# Fitting a nanobody to a wheat relative's tetratricopeptide repeat protein

An aspartate sits among greasy helical side chains, near an acidic stretch of surface. It belongs to our target, the tetratricopeptide repeat protein 5 OB fold domain-containing protein of Aegilops tauschii subsp. strangulata. Every structure and binding effect here is computed; none is measured.

Target: PSPPQQIASPPRETMSREASGASVSSAPVPEPERQQGQGNQGEEAGWTPLEKVADKVEELYSLRDTFFPRDPSEKSASLRACADAALGVLDSLPPEQRKSPEERVIYEFLMGKILDVFPDYCKEAEEHLSKAVKLNPSLVDAWLCLGNCIWKKGNLASARNCFLLALSKVN

Starting nanobody: QVQLQESGGGLVQAGGSLRLSCAASGSNFSTNAMGWYRQAPGKQRELVAVIQGGLPVYADSVKGRFTISRDNAKNTVYLQMDSLRPEDTAVYYCNAQVIRRGVYNYWGQGTQVTVSS

Predicted structure:
Amino acid sequence: PSPPQQIASPPRETMSREASGASVSSAPVPEPERQQGQGNQGEEAGWTPLEKVADKVEELYSLRDTFFPRDPSEKSASLRACADAALGVLDSLPPEQRKSPEERVIYEFLMGKILDVFPDYCKEAEEHLSKAVKLNPSLVDAWLCLGNCIWKKGNLASARNCFLLALSKVN
Amino acid sequence: QVQLQESGGGLVQAGGSLRLSCAASGSNFSTNAMGWYRQAPGKQRELVAVIQGGLPVYADSVKGRFTISRDNAKNTVYLQMDSLRPEDTAVYYCNAQVIRRGVYNYWGQGTQVTVSS
Repeated sequence: PSPPQQIASPPRETMSREASGASVSSAPVPEPERQQGQGNQGEEAGWTPLEKVADKVEELYSLRDTFFPRDPSEKSASLRACADAALGVLDSLPPEQRKSPEERVIYEFLMGKILDVFPDYCKEAEEHLSKAVKLNPSLVDAWLCLGNCIWKKGNLASARNCFLLALSKVN
Repeated sequence: QVQLQESGGGLVQAGGSLRLSCAASGSNFSTNAMGWYRQAPGKQRELVAVIQGGLPVYADSVKGRFTISRDNAKNTVYLQMDSLRPEDTAVYYCNAQVIRRGVYNYWGQGTQVTVSS
């Protein structure tokens, strides 16, 4: 059986080794709230819970790609802790906070991306990512994550189809 | 606001090489998909390469000849184009898809690549 060509390309993790000394400093608190409408009061903090999760996912994946301790279990523990923090924010969302179709897409995408950060296949990640692409088939990021997730369970044909679908999007 | 600025296009003979750069500002894109689209005259715009968190994916038409890479410290994505062919002639656009309060697509202005026989 022919190996997949796009995913089997030289692993890019070796290139991220040059950044191994770069520990992520804590990100500054986001601040820019601008102009409010009239008669409103919802100008508390400029960040929604989904935006906070998106930032935590950025930190999680940066940790995955830049933290290479001698003991691999130390990396796994750090990823778990960071992922659990992001999941905690998502678990605290009441369903009413995801009313718009766009917010539902983002919720499903972020949930799946957090769960997919680990090297082992996670069925729950696949389920969330599948919902995200069903709700928004134009979301290239979600197709790429889904393809990566499916790749981990060895279903190379389905993973390739996800990548081809990502490539077919004209945005 | 997010801005993308491309550079590196030009005229090159078949078999030659070019390296495109896309510098991003206004946000950190280290885990977001960033990629290169191209549009030849009379053709639909097509995605030729995309990279997400170190995972590159290529269209079949460029696989083995093009290499996409990302320098997170410079917030810059590169497209190394080797073994260029006349059919690679197109305007190349950088794209970043950002997911925060919504799904946003940002585009550069495009850079022309012309491959002559």

Numbering runs sequentially along each chain, with no antibody scheme. Each step makes substitutions in the parent, the best binder so far.

## The binding loops and the helical face

Are F to Y at position 29 and R to P at position 101 tolerated without loss of affinity?

Prediction: No, much affinity is lost, and the starting design remains the parent. Binder F29 only grazes target E58, but R101 lies against target T48 and forms a salt bridge with E51. Proline lacks that charge and constrains the backbone, which may explain why no reliable pose emerges.

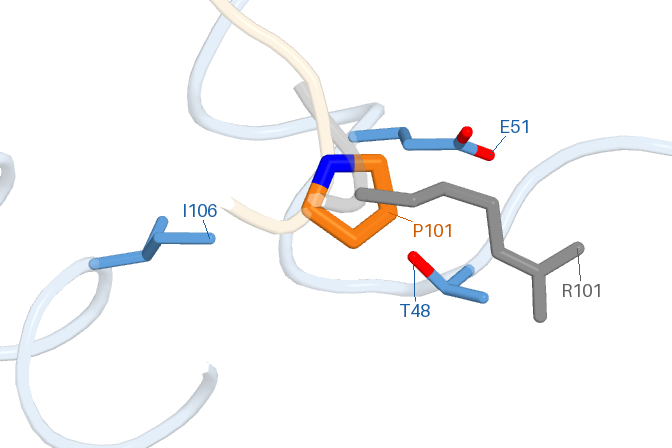
R to P at position 101 beside target T48, E51 and I106, with the old side chain gray, the new one orange and target residues blue. Each close-up shows one of several predicted models, with close polar atoms joined by dashes; the discussion ignores those that don't recur across predictions.

After V to W at position 57 and I to N at position 99, does the binder bind more or less avidly?

Prediction: Far less avidly, it seems. Binder V57 rests on target L144, F163 and L167, and I99 on I106, F109, L139 and D141. The variant has no dependable pose. Tryptophan may crowd one largely greasy patch, while polar asparagine may suit the other poorly.

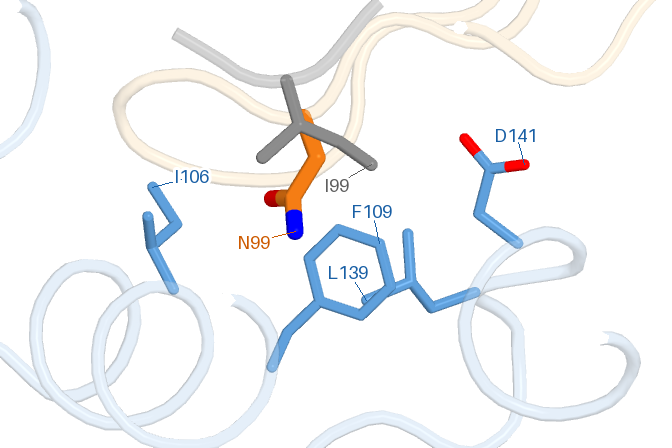
I to N at position 99, with target I106, F109, L139 and D141.

Do A to V at position 33, G to S at position 54 and A to L at position 59 strengthen the binder's hold?

Prediction: Yes, binding strengthens, and this becomes the parent. Binder A33 offers target D141 a backbone hydrogen bond, whereas valine presses against it. S54 has no steady partner, and L59 only brushes target L167. The pose shifts, costing binder S30 its hydrogen bonds to target E58. Valine's packing may help, but it is not tested alone.

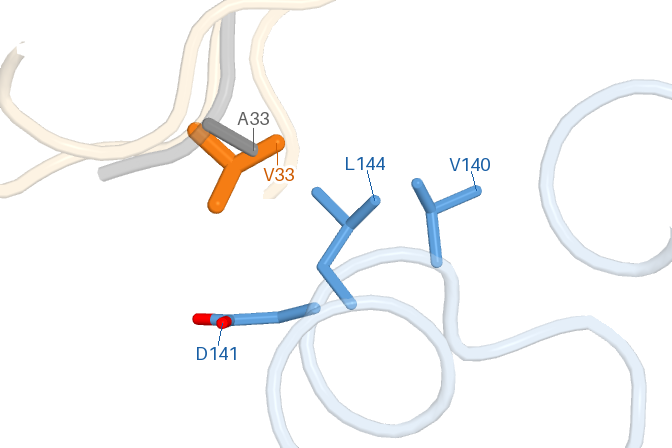
A to V at position 33, with target V140, D141 and L144.

## CDR3 and its neighbors

Are R to G at position 101, G to N at position 102 and Y to L at position 106 tolerated?

Prediction: No, affinity drops. In a shifted pose, binder G101 keeps the backbone hydrogen bond to target E51 but loses arginine's packing there and its bond to G46. N102 gains contact with target E102, while L106 gives up tyrosine's contact with target P32. The losses presumably outweigh the gain.

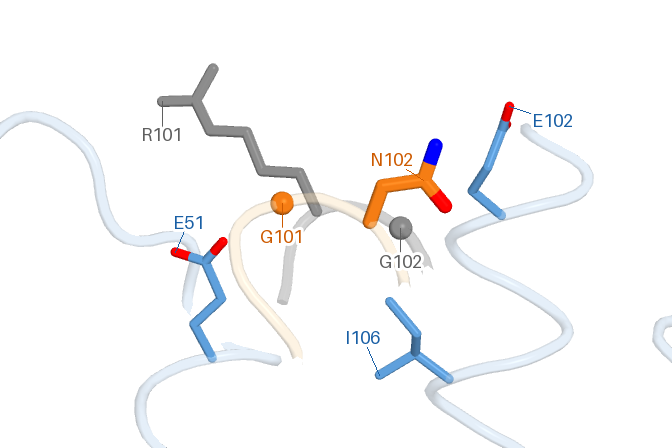
R to G at position 101 and G to N at position 102, with target E51, E102 and I106.

After L to I at position 55 and I to S at position 99, is binding more or less avid?

Prediction: Less avid, it seems, and the pose is different. Binder position 55 makes only glancing contact either way. I99 sits against target F109 and L139, which serine hardly reaches. Together with the asparagine variant, this suggests the patch prefers a sizeable hydrophobic side chain.

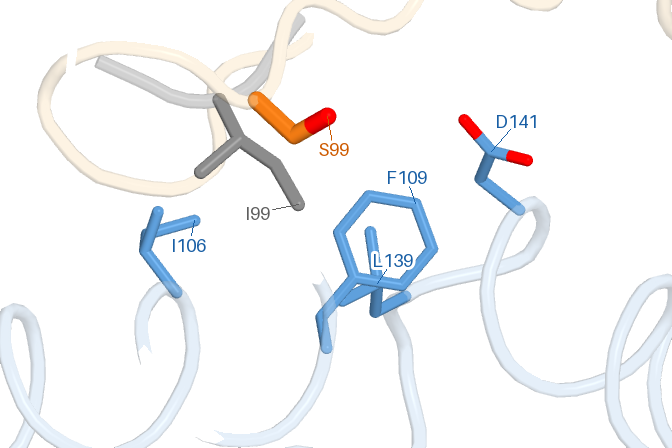
I to S at position 99, with target I106, F109, L139 and D141.

Do Q to M at position 97 and R to I at position 100 tighten the hold?

Prediction: No, binding gets much weaker, with no trustworthy pose. Binder Q97 hydrogen bonds to the backbone of target S138, V140 and D141, and R100 forms salt bridges with D55 and E58. Neither replacement side chain can do that polar work, so either could be responsible.

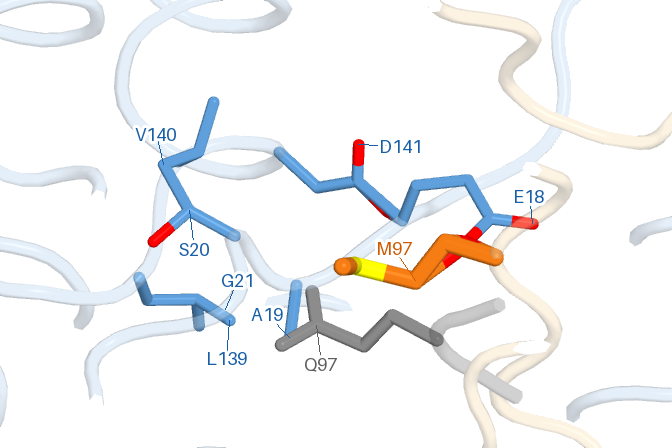
Q to M at position 97, with nearby target residues including L139, V140 and D141.

Can the binder take L to Y at position 55 and N to D at position 105 without losing affinity?

Prediction: No, the loss is large. As the pose shifts, binder Y55 reaches target F163, where leucine only skims N148. D105 loses asparagine's backbone hydrogen bond with target E33 and brings negative charge toward an acidic target, which may offset the new packing.

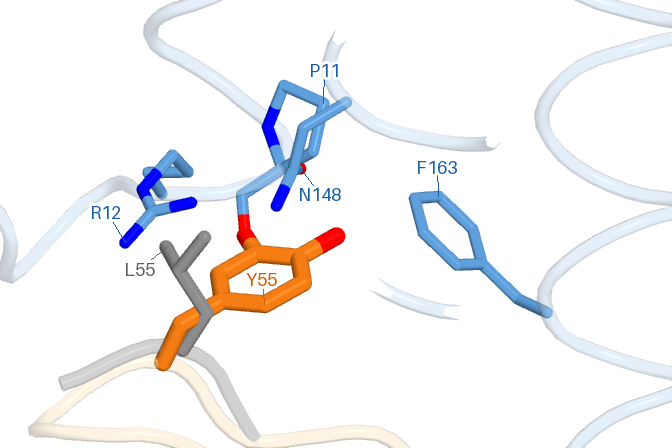
L to Y at position 55, with target P11, R12, N148 and F163.

After V to G at position 33 and R to L at position 100, does the binder hold on more or less avidly?

Prediction: Much less avidly, it seems, and no pose is convincing. Glycine removes the side chain lying against target D141, and leucine cannot pair with target D55 and E58. Both hydrophobic replacements of R100 fare badly, hinting that its charge matters, though neither comes alone.

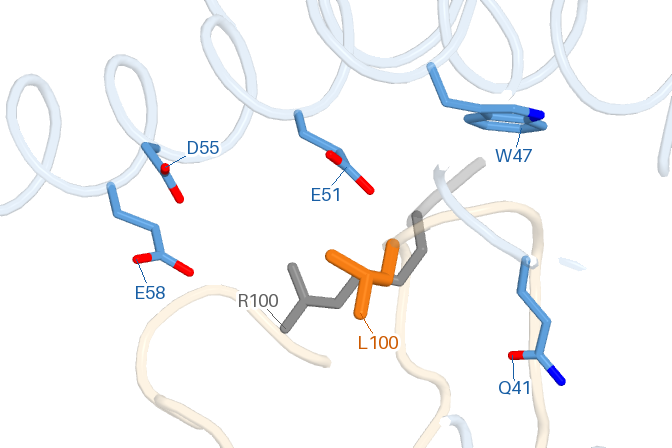
R to L at position 100, with target Q41, W47, E51, D55 and E58.

Do V to K at position 33, L to T at position 55 and V to I at position 103 strengthen binding?

Prediction: No, binding weakens greatly, and the pose is unresolved. Binder V33 and V103 fit against target D141 and L139 respectively, while L55 has little contact to lose. Lysine might seem a natural partner for aspartate, but it and isoleucine may need more room than these spots allow.

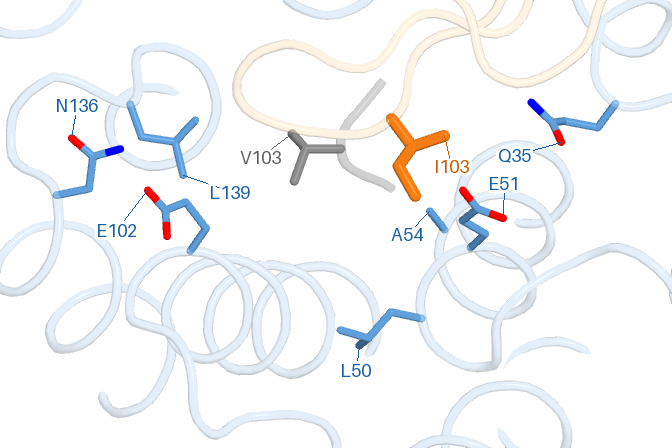
V to I at position 103, with target residues including E102, N136 and L139.

## CDR2 and the rim of the site

Are Y to F at position 58 and Y to D at position 104 tolerated?

Prediction: No, affinity falls. Either ring at binder position 58 merely brushes target L167, and D104 loses tyrosine's faint contact with target N40. The pose shifts, but these marginal contacts do not explain the result.

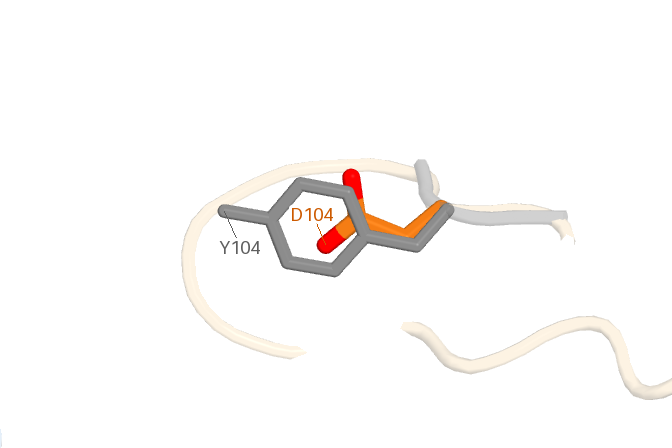
Y to D at position 104, with no target residue close enough to draw.

After F to I at position 29 and G to R at position 53, is binding more or less avid?

Prediction: More avid, it seems, so both substitutions carry forward. Neither old residue has a steady partner, nor does I29. In a shifted pose, binder R53 forms salt bridges with target E58 and D65, lies against Y61 and hydrogen bonds to S62. These contacts are the likelier source of the gain, despite the like charge of target R64 nearby.

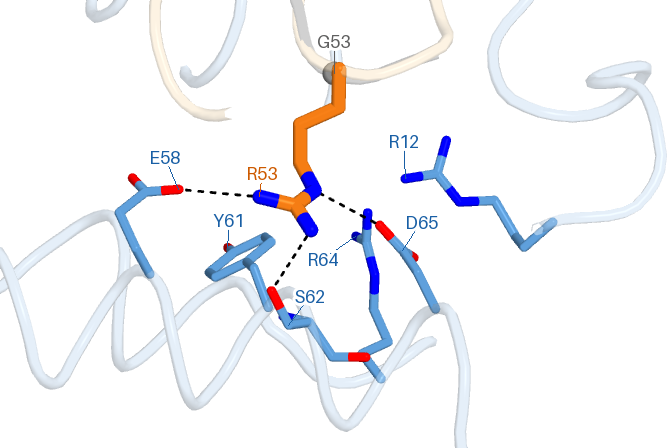
G to R at position 53, with target R12, E58, Y61, S62, R64 and D65.

Do S to G at position 54 and Y to N at position 58 strengthen the hold?

Prediction: No, binding gets far weaker. Both positions only skim the target, before and after. However, the pose moves, and binder Q52 loses its hydrogen bonds to target N148 and the D141 backbone. The substituted residues may help by holding CDR2 in shape.

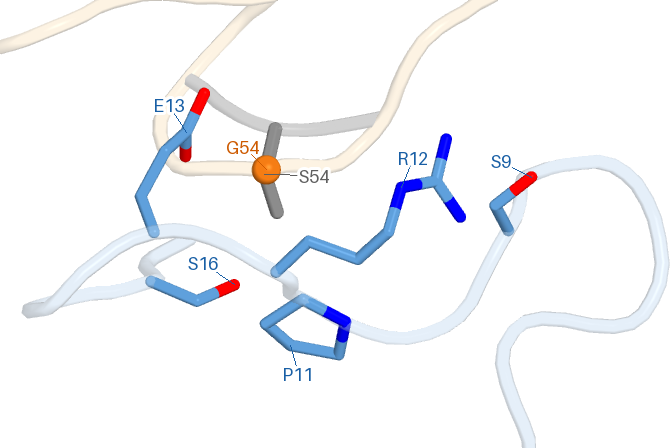
S to G at position 54, with target S9, P11, R12, E13 and S16.

Are V to A at position 50 and N to P at position 105 tolerated without loss of affinity?

Prediction: No, affinity falls steeply, and no credible pose remains. Binder V50 rests on target L144, where alanine would probably leave a gap. N105 has no steady partner in this parent, but proline could distort CDR3.

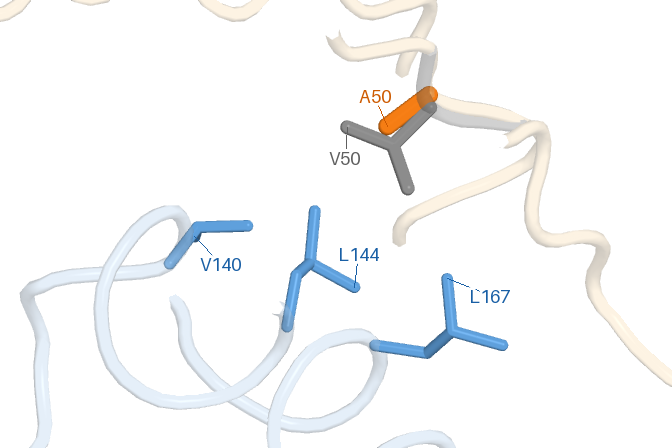
V to A at position 50, with target V140, L144 and L167.

After P to T at position 56 and G to K at position 102, does the binder bind more or less avidly?

Prediction: More avidly, it seems, making this the parent. Binder T56 grazes target S2, where proline has no steady contact. K102 lies against target E102, which glycine scarcely reaches, but forms no salt bridge. In the shifted pose, binder L55 settles on target L144 and F163, and R100 regains D55, while R53 loses its bonds to E58 and S62. The benefit may come from this resettling.

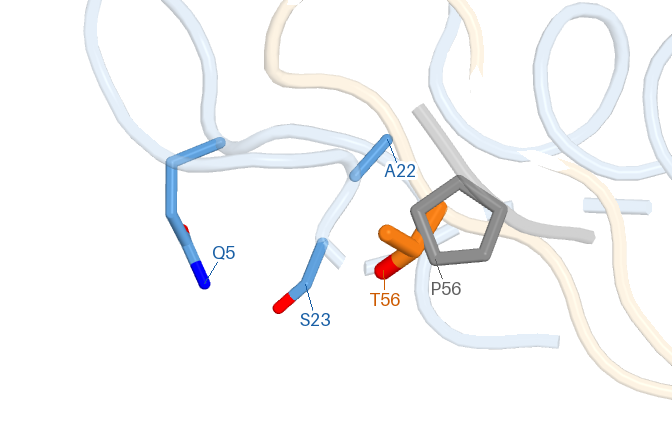
P to T at position 56, with target Q5, A22 and S23.

Do L to F at position 55 and N to T at position 105 strengthen binding?

Prediction: No, binding gets much weaker. Binder F55 keeps leucine's contacts with target L144 and F163 but loses P4, and position 105 stays unpartnered. As the pose shifts, binder Q52 and Q97 both lose hydrogen bonds to the target's D141 backbone. The larger ring may nudge them out of place.

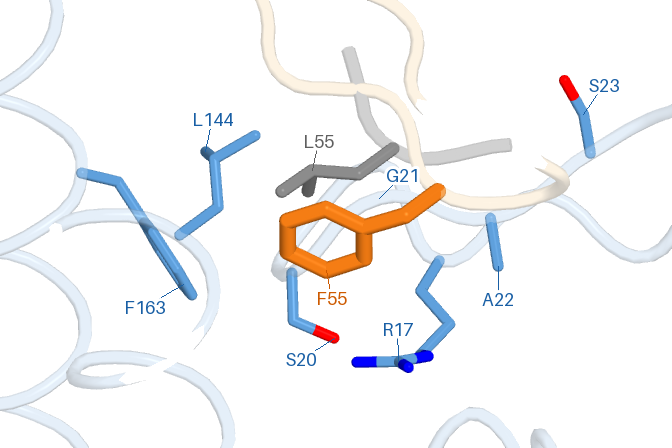
L to F at position 55, with target residues including L144 and F163.

## What the target wants

The best design is the parent carrying V33, S54, L59, I29, R53, T56 and K102. It is predicted to bind far better than the start, with a confidently modelled interface.

Final nanobody: QVQLQESGGGLVQAGGSLRLSCAASGSNISTNVMGWYRQAPGKQRELVAVIQRSLTVYLDSVKGRFTISRDNAKNTVYLQMDSLRPEDTAVYYCNAQVIRRKVYNYWGQGTQVTVSS

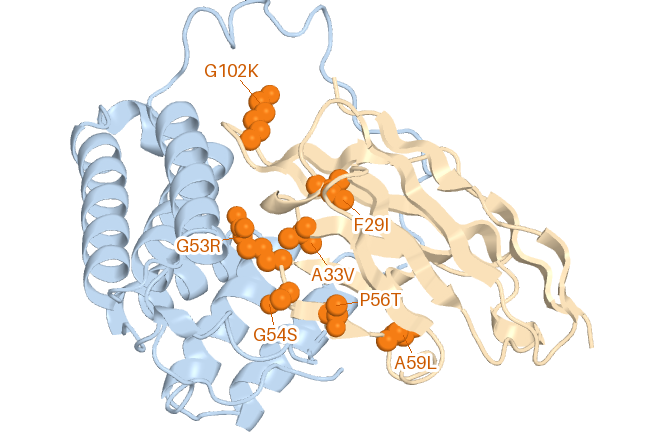
The final complex, target pale blue and binder pale orange, with side chains that differ from the start as orange spheres.

The predictions favor glutamines at binder positions 52 and 97, hydrogen bonding to the target backbone around D141, with a compact valine at 33 beside them. They favor aliphatic side chains on the greasy surfaces: binder V50, L55 and V57 across target L144, F163 and L167, and binder I99 and V103 around target L139. For the acidic stretch they favor arginines, with binder R53 meeting target D65, R100 meeting D55 and R101 meeting E103.

They disfavor removing those charges, making position 99 polar, putting aromatic rings at 55 or 57, and adding proline or aspartate to CDR3. Because every step combines substitutions, each preference remains an inference.